Substitutions in a nanobody designed against a MafI family immunity protein

The starting design is a 116-residue nanobody that sits against a bacterial MafI family immunity protein using all three of its binding loops, or CDRs. Every structure and binding outcome here is computed, not measured.

Target sequence: MTLATDIYAIISKIEKLHFEDPKVYDYWDDLAQVLSADEKATIQFLSRSEDKEIIDHICSVFDDVAYNLNSHEFILCIESLQTKFPDLLLAPMIEAAREAINLDEDES

Starting nanobody: EVKLVESGGGLVQPGGSLRLSCAASGSIFRILSMGWYRQTPGKQRDLVADINYAGDTYYGDSVKGRFTISRDNTKNTVYLQMNSLKPEDTAVYYCYGFFSRGLLYWGQGTQVTVSS

Co-folded model of the target and the binder:
């Protein structure tokens, strides 16, 4: 199925949990994994998203996705989301994502 | 910063009713679930009721059929209607809210006393 379909399915499961269900952490991991599978698809999905609620869910895993992709282009993408949705207060999540990038690759 | 402001509690006779409220303010983060735990001195706290983002409700076994949790999304407020109250329901009731980004907040606690 499409990346978008996978993302929406995971978010729907998160939205059906009740307090103290540890499955929320499993679903956040699942979300990070699907967003890490194809960098270009992920950037395209995020840059085209008009849904604040989807971005609010996804920002919880920005640092995990950044770590997995190790991509400057991903960082630029999520920085653009801060401009597009200034009321989401994405700055702390974006900073965590910047810190997750492995600088050793820049030395090569 | 999120604040959970609780109201409603008090003293009531057995068989009576009370309605608690818990209003979330000061945050743009999405509410994943809200509800109440209660604490009786010397006992573990009990999950009383929870309502999730989808609007599904959950109740602890000791309150099923007597308590109803509901949400007013226009006010970011949840309500707990407590009917057929028993002395065993006497406790401090703590509202909680679990929000997007893994944020968990607690209210100040509301005393409910059921006594003749």
């Amino acid at each position: 199925m499409t990346l978008a379909t996978d993302i929406y399915a995971i978010i729907s499961k998160i939205e059906k949990l009740h307090f103290e269900d540890p499955k929320v952490y499993d679903y956040w991991d699942d979300l990070a994994q699907v967003l890490s599978a194809d960098e270009k698809a992920t950037i395209q999905f995020l840059s085209r998203s008009e849904d604040k609620e989807i971005i609010d869910h996804i920002c919880s895993v920005f640092d995990d996705v950044a770590y997995n992709l190790n991509s400057h282009e991903f960082i630029l993408c999520i920085e653009s989301l801060q401009t597009k949705f200034p009321d989401l207060l994405l700055a702390p999540m974006i900073e965590a994502a910047r810190e997750a990038i492995n600088l050793d690759e820049d030395e090569s | 910063e999120v604040k959970l402001v609780e109201s409603g509690g008090g003293l009531v006779q057995p068989g009576g009713s009370l309605r608690l409220s818990c209003a979330a303010s000061g945050s743009i983060f999405r509410i994943l679930s809200m509800g109440w735990y209660r604490q009786t001195p010397g006992k573990q706290r009990d999950l009383v009721a929870d309502i999730n983002y989808a609007g599904d409700t959950y109740y602890g076994d000791s309150v099923k059929g007597r308590f109803t949790i509901s949400r007013d999304n226009t006010k970011n407020t949840v309500y707990l209607q407590m009917n057929s109250l028993k002395p065993e329901d006497t406790a401090v009731y703590y509202c909680y809210g679990f929000f997007s980004r893994g944020l968990l907040y607690w209210g100040q606690g509301t005393q409910v006393t059921v006594s003749s």

Residues are numbered sequentially along each chain, not by an antibody scheme. CDR1 meets target Ile14 and Glu53, while CDR2 lies along target Glu15, Lys16 and His18. Binder Tyr37, Tyr96 and Leu104 gather around target Phe19, and CDR3 also reaches target Asp56, Cys59 and Met93. Each mutant is made from the best design so far, called the template, and replaces it only if predicted to bind better.

1. Binder Asn52, in CDR2, hydrogen-bonds to the backbone of target Lys16 and rests against His18. What is the net effect of N52W on binding? A large predicted loss. The mutant cannot be placed reliably, perhaps because tryptophan is too bulky so near the target backbone.

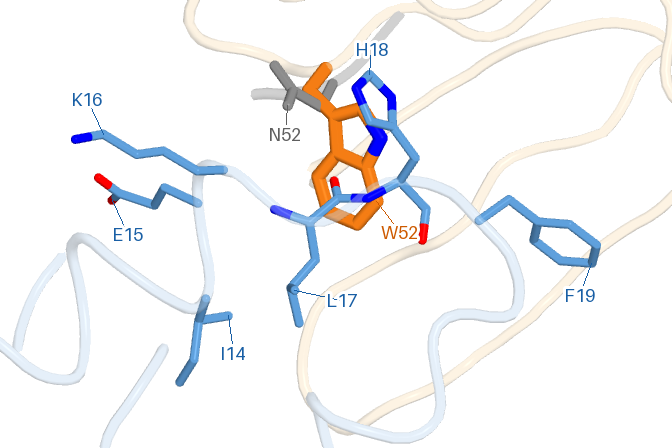
N52W laid onto the template's pose near target Lys16 and His18, with the old side chain gray, the new one orange and target residues blue. Each close-up shows one of several predicted models, with close polar atoms joined by dashes; the text goes by what most predictions agree on, which may be fewer bonds.

2. Binder Arg30, in CDR1, forms a salt bridge with target Glu53. If the template acquires R30I, which way does binding move? Sharply upward, by prediction, and this mutant becomes the template. Ile30 nestles against target Glu53, Asp56 and His57, and its backbone hydrogen-bonds to Asp56. Despite the nearby acids, compact nonpolar packing seems to matter more here than charge pairing.

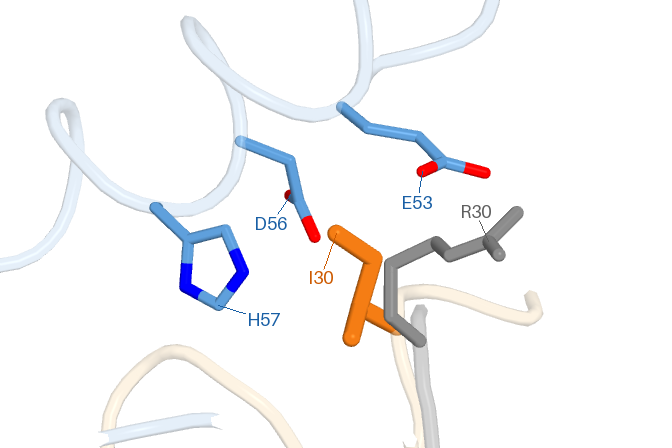
R30I beside target Glu53, Asp56 and His57.

3. In CDR3, binder Arg101 pairs with target Asp56, touches Cys59 and Met93, and hydrogen-bonds to Ser60 and the Leu88 and Leu89 backbones. Binder Gly102 grazes target Trp28. Does R101N/G102E raise, lower or preserve binding? It greatly lowers predicted binding, leaving no dependable pose. Asparagine is probably too short for arginine's network, though either substitution could be responsible.

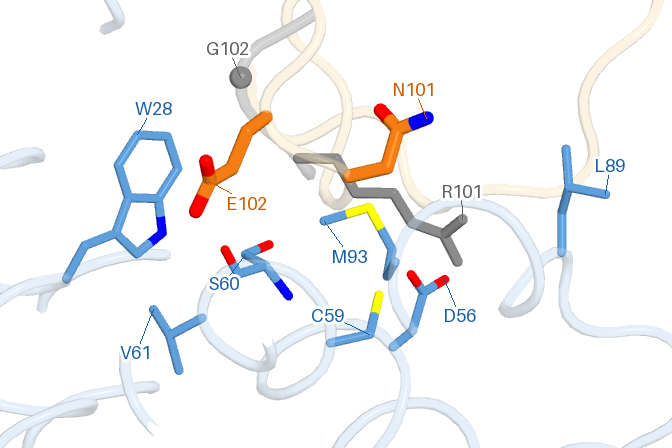
R101N/G102E with target Trp28, Asp56, Cys59 and Met93.

4. Binder Ala54, in CDR2, shares a backbone-to-backbone hydrogen bond with target Glu15. Would dropping A54R from the panel mean missing a better binder? No, predicted binding declines steeply. The mutant's placement is uncertain, but a long side chain may crowd this close meeting of backbones.

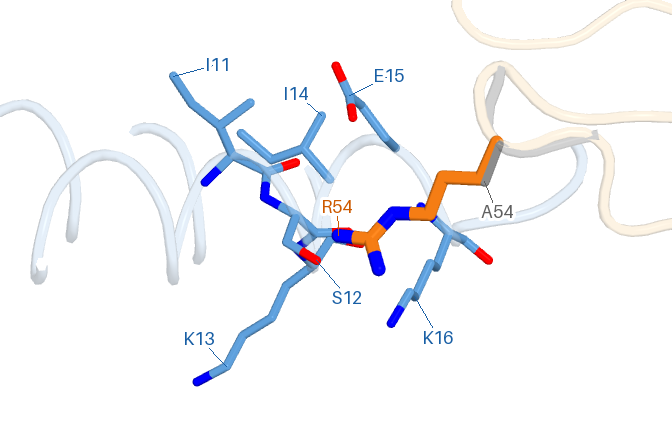
A54R laid onto the template's pose near target Ile14, Glu15 and Lys16.

5. Binder Ile30 lies against target Glu53, Asp56 and His57, while binder Gly102 just reaches target Trp28. What is the net effect of I30N/G102Y? A large loss in modelled binding, with no clear docking arrangement. Lost nonpolar packing or added CDR3 bulk could each explain it.

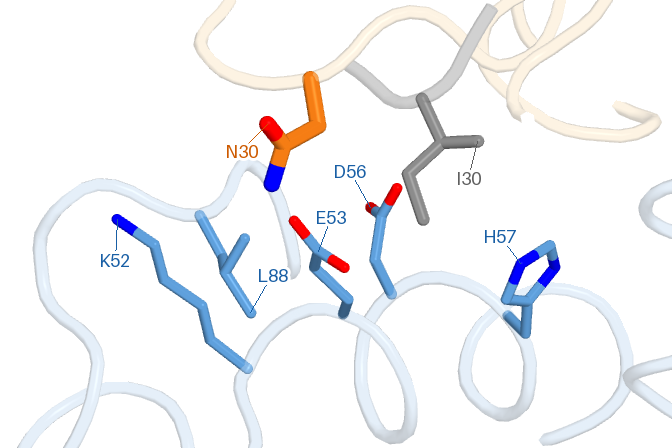
I30N among target Glu53, Asp56 and His57.

6. Binder Asp50, in CDR2, hydrogen-bonds to target His18 and the Phe19 backbone, and binder Tyr96, in CDR3, leans on that phenylalanine. Supposing the template gains D50N/Y96V, where does binding go? Downward, the prediction says. Both new residues touch target Phe19 and Asn50 keeps the His18 bond, but the bond to the Phe19 backbone disappears. That may contribute, although the two substitutions cannot be separated.

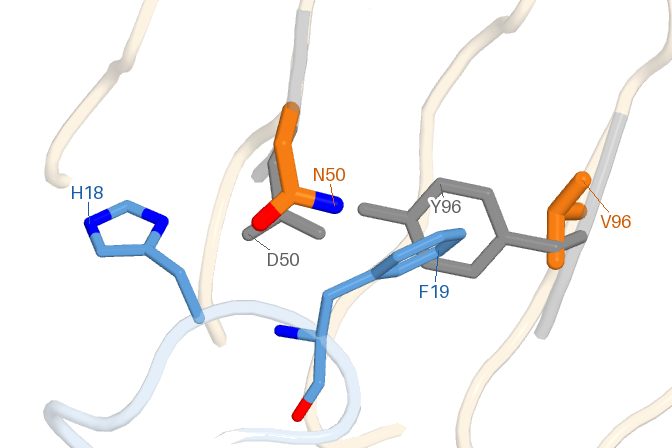
D50N/Y96V beside target His18 and Phe19.

7. In this template, binder Asn52 hydrogen-bonds to both target His18 and the Lys16 backbone. Does N52D raise, lower or preserve binding? It lowers computed binding severely, and no trustworthy pose emerges. Aspartate is similar in size, so the likely trouble is its charge or its lack of a hydrogen-bond donor.

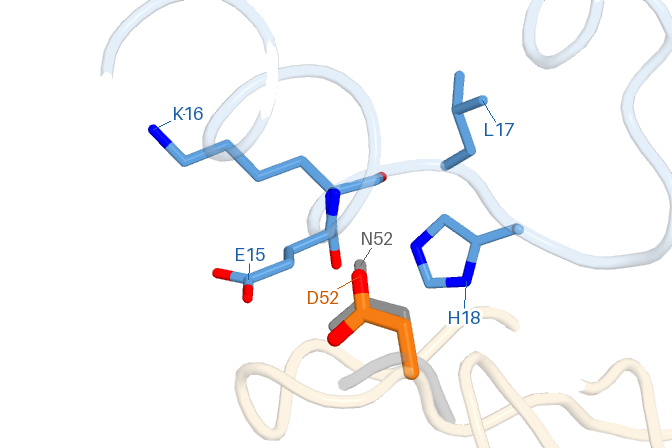
N52D laid onto the template's pose near target Lys16 and His18.

8. Binder Ser100, in CDR3, hydrogen-bonds to target Asp56. Would leaving out S100G mean overlooking a better binder? No, binding is expected to decline. Gly100 only brushes target Trp28 and Ser60, and binder Ile30 also loses its bond to target Asp56. The hydroxyl probably helps seat both loops, and glycine may loosen CDR3.

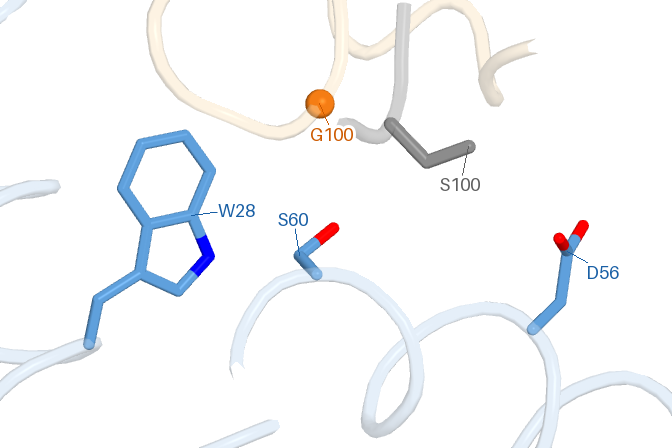
S100G with target Trp28, Asp56 and Ser60.

9. Binder Arg101 holds its salt bridge to target Asp56, while binder Leu104, also in CDR3, skims target Glu20. What does R101E/L104I do to binding overall? It brings a large predicted loss, without a reliable placement. Repulsion between the new glutamate and target Asp56 is plausible, but neither substitution is tested alone.

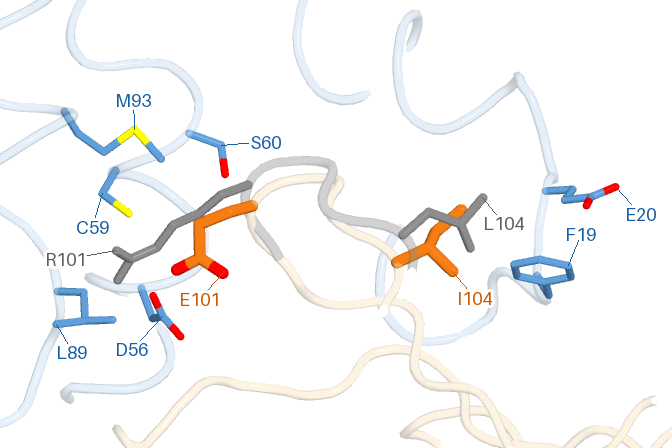
R101E/L104I with target Phe19, Glu20, Asp56 and Met93.

10. Binder Phe98, in CDR3, presses against target Glu20 and Val24. If the template takes on F98H, which way does binding move? Far downward in the prediction, and the pose becomes uncertain. The smaller, more polar ring probably serves this nonpolar contact poorly.

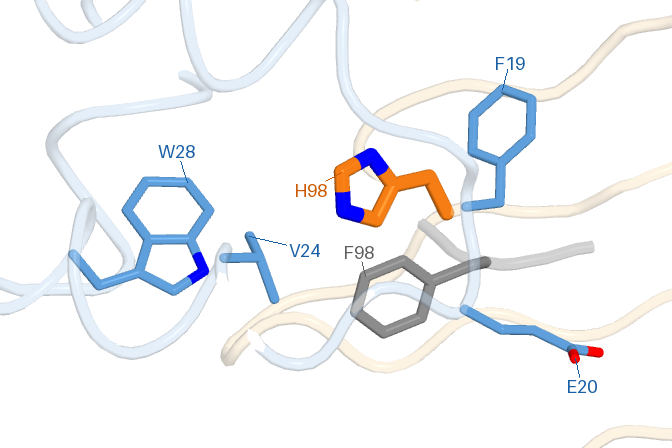
F98H near target Phe19, Glu20, Val24 and Trp28.

11. Binder Ile30 contacts target Glu53, Asp56 and His57, and binder Tyr58, in CDR2, contacts target His18 and Phe19. Does I30R/Y58L raise, lower or preserve binding? It lowers predicted binding greatly. Arg30 forms salt bridges with target Glu15 and Glu53 but gives up packing against Asp56 and His57, while Leu58 keeps only target His18. Mutant 2 suggests that restoring arginine is enough to explain a large loss.

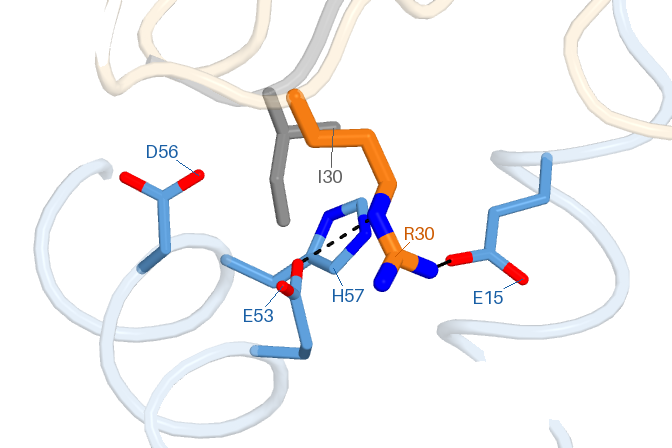
I30R beside target Glu15, Glu53, Asp56 and His57.

12. Binder Tyr58 rests on target His18 and Phe19. Would dropping Y58K mean missing a better binder? Yes, it is predicted to bind better and becomes the template. Lys58 retains the His18 contact. Binder Phe98 shifts onto target Phe19, joined by binder Leu104, and binder Tyr37 hydrogen-bonds to target Glu20. This repacking may explain the gain, as may extra positive charge facing an acidic target.

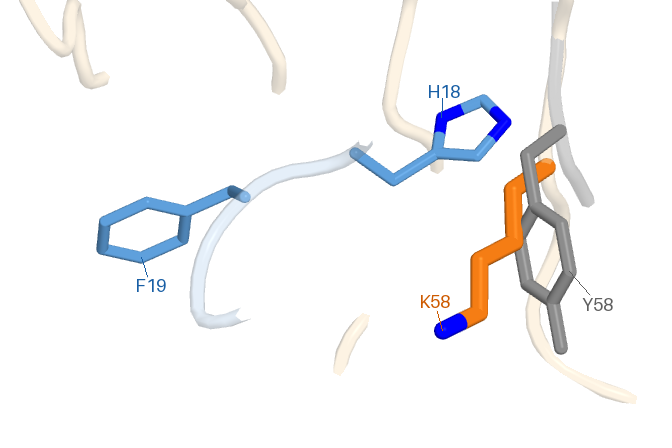
Y58K beside target His18 and Phe19.

13. Binder Ile30 still fits against target Glu53, Asp56 and His57. What is the net effect of I30D? A large loss in computed binding, with no convincing pose. Aspartate probably sacrifices nonpolar packing while being repelled by both target acids.

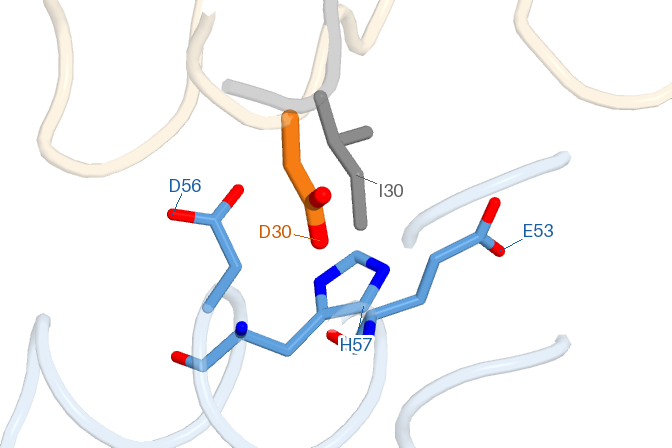
I30D laid onto the template's pose near target Glu53, Asp56 and His57.

14. If binder Ile30, on that same patch, instead undergoes I30H, where does binding go? Steeply downward, by prediction. His30 hydrogen-bonds to target Glu15 and touches Glu53 and His57, but binder Tyr53 loses its backbone bond to target Glu15. The polar ring may fit less snugly and disturb neighboring CDR2.

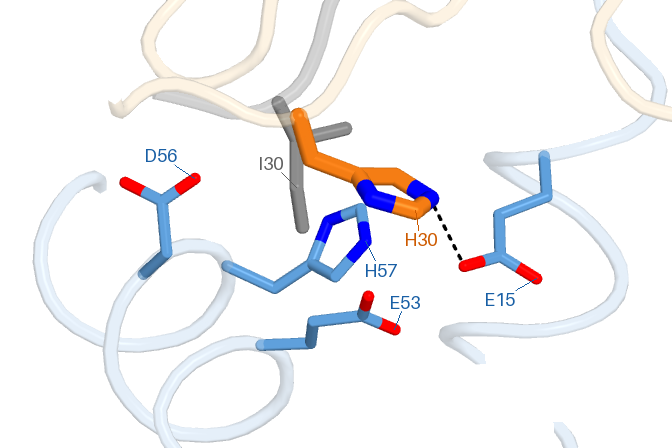
I30H among target Glu15, Glu53, Asp56 and His57.

15. Binder Asn52 bonds to the backbone of target Lys16 and touches His18. Does N52E raise, lower or preserve binding? It lowers modelled binding drastically, and the mutant finds no assured position. Together with the tryptophan and aspartate results, this suggests a tight site that tolerates neither bulk nor negative charge.

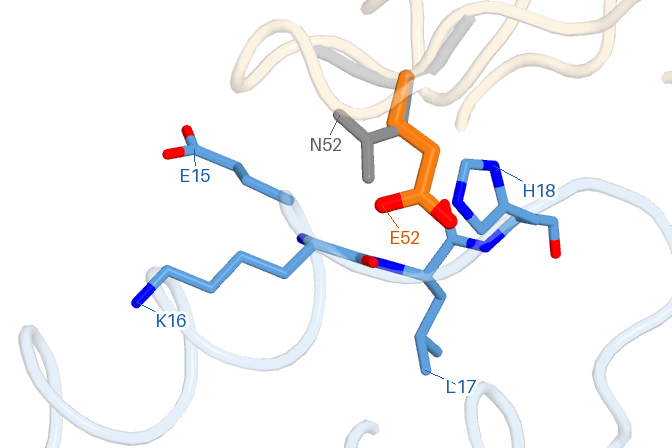
N52E laid onto the template's pose near target Glu15, Lys16 and His18.

16. Binder Tyr96 sits against target Phe19. Would omitting Y96W mean passing over a better binder? No, predicted binding declines. Trp96 keeps that contact, but binder Ser33 loses its packing against Phe19 and binder Tyr37 its bond to target Glu20. The larger ring may displace its neighbors, although hydrogen bonds gained elsewhere cloud the explanation.

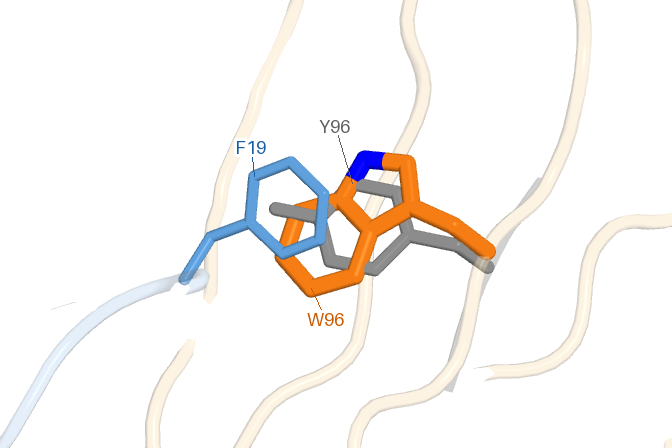
Y96W beside target Phe19.

17. Binder Asn52 contacts target Lys16 and His18, while its CDR2 neighbor Tyr53 hydrogen-bonds to target Glu53 and the Glu15 backbone. What is the net effect of N52S/Y53R? A predicted gain, so both substitutions enter the template. Ser52 bonds to the backbone of target Glu15, and Arg53 forms salt bridges with target Glu15 and Glu53. A small donor beside a positive side chain appears to suit this acidic edge, but neither can take sole credit.

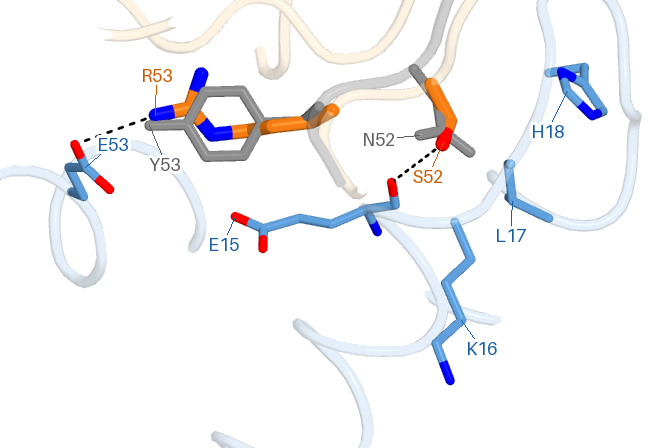
N52S/Y53R with target Glu15, Lys16, His18 and Glu53.

18. Binder Asp50 hydrogen-bonds to target His18 and the Phe19 backbone, and binder Thr57, in CDR2, lightly touches that histidine. If the template acquires D50S/T57P, which way does binding move? Downward, as modelled. Ser50 keeps only the His18 hydrogen bond, and Pro57 remains marginal. As in mutant 6, losing the Phe19 backbone bond may matter, though proline could also strain the chain.

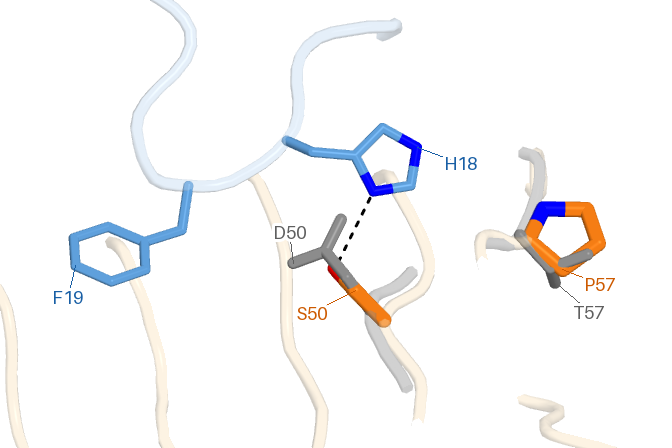
D50S/T57P near target His18 and Phe19.

19. Binder Phe29, in CDR1, lies against target Asp56. Does F29Y raise, lower or preserve binding? It roughly preserves predicted binding, and the template stays unchanged. Tyr29 makes only glancing contact with target Asp56, Leu88 and Leu89, suggesting that the hydroxyl is tolerated but adds little.

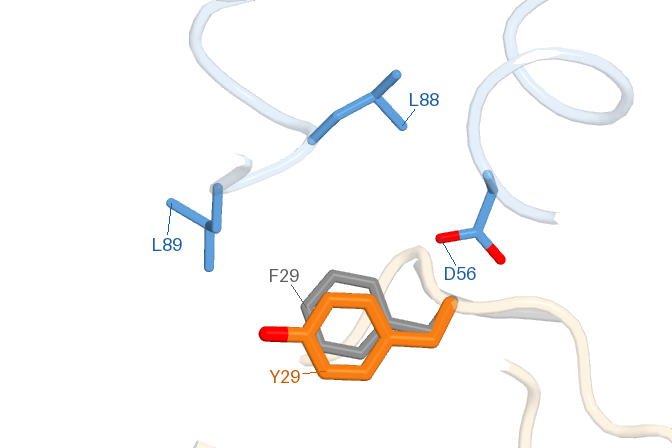
F29Y near target Asp56, Leu88 and Leu89.

The best design overall is mutant 17, which carries R30I/N52S/Y53R/Y58K. It is predicted to bind far better than the starting design, and its interface is modelled with confidence.

Final nanobody: EVKLVESGGGLVQPGGSLRLSCAASGSIFIILSMGWYRQTPGKQRDLVADISRAGDTKYGDSVKGRFTISRDNTKNTVYLQMNSLKPEDTAVYYCYGFFSRGLLYWGQGTQVTVSS

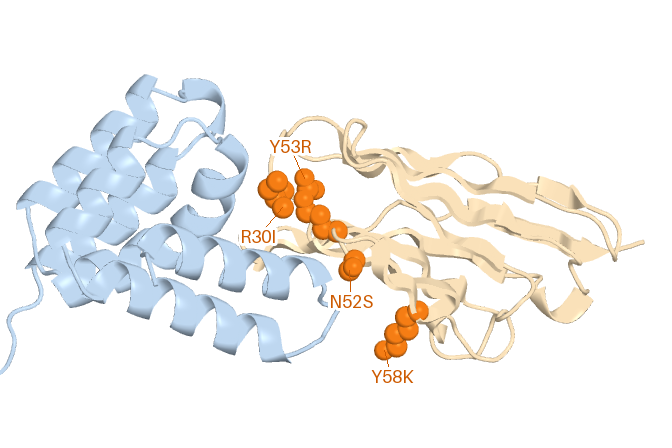
The final complex, with the target pale blue, the binder pale orange and the R30I/N52S/Y53R/Y58K side chains as orange spheres.

The predictions favor a binder that combines close packing with carefully placed positive charge. At binder position 30, they prefer nonpolar isoleucine against target Glu53, Asp56 and His57. In CDR3, they favor keeping Ser100 and Arg101 directed at target Asp56, although the arginine is replaced only in double mutants. Along target Glu15 and Lys16, they favor a small neutral hydrogen-bond donor at binder position 52 and a small residue at 54, with Ser52 and Arg53 the best pairing tried. Around target His18 and Phe19, the preferred binder set is Asp50, Lys58, Tyr96 and Phe98.

The same predictions argue against arginine, aspartate or histidine at binder position 30, bulk or acid at 52, arginine at 54, tryptophan at 96, histidine at 98 and glycine at 100. A salt bridge alone is a poor guide on this target, since arginine forms one at position 30 and still trails isoleucine by a wide predicted margin.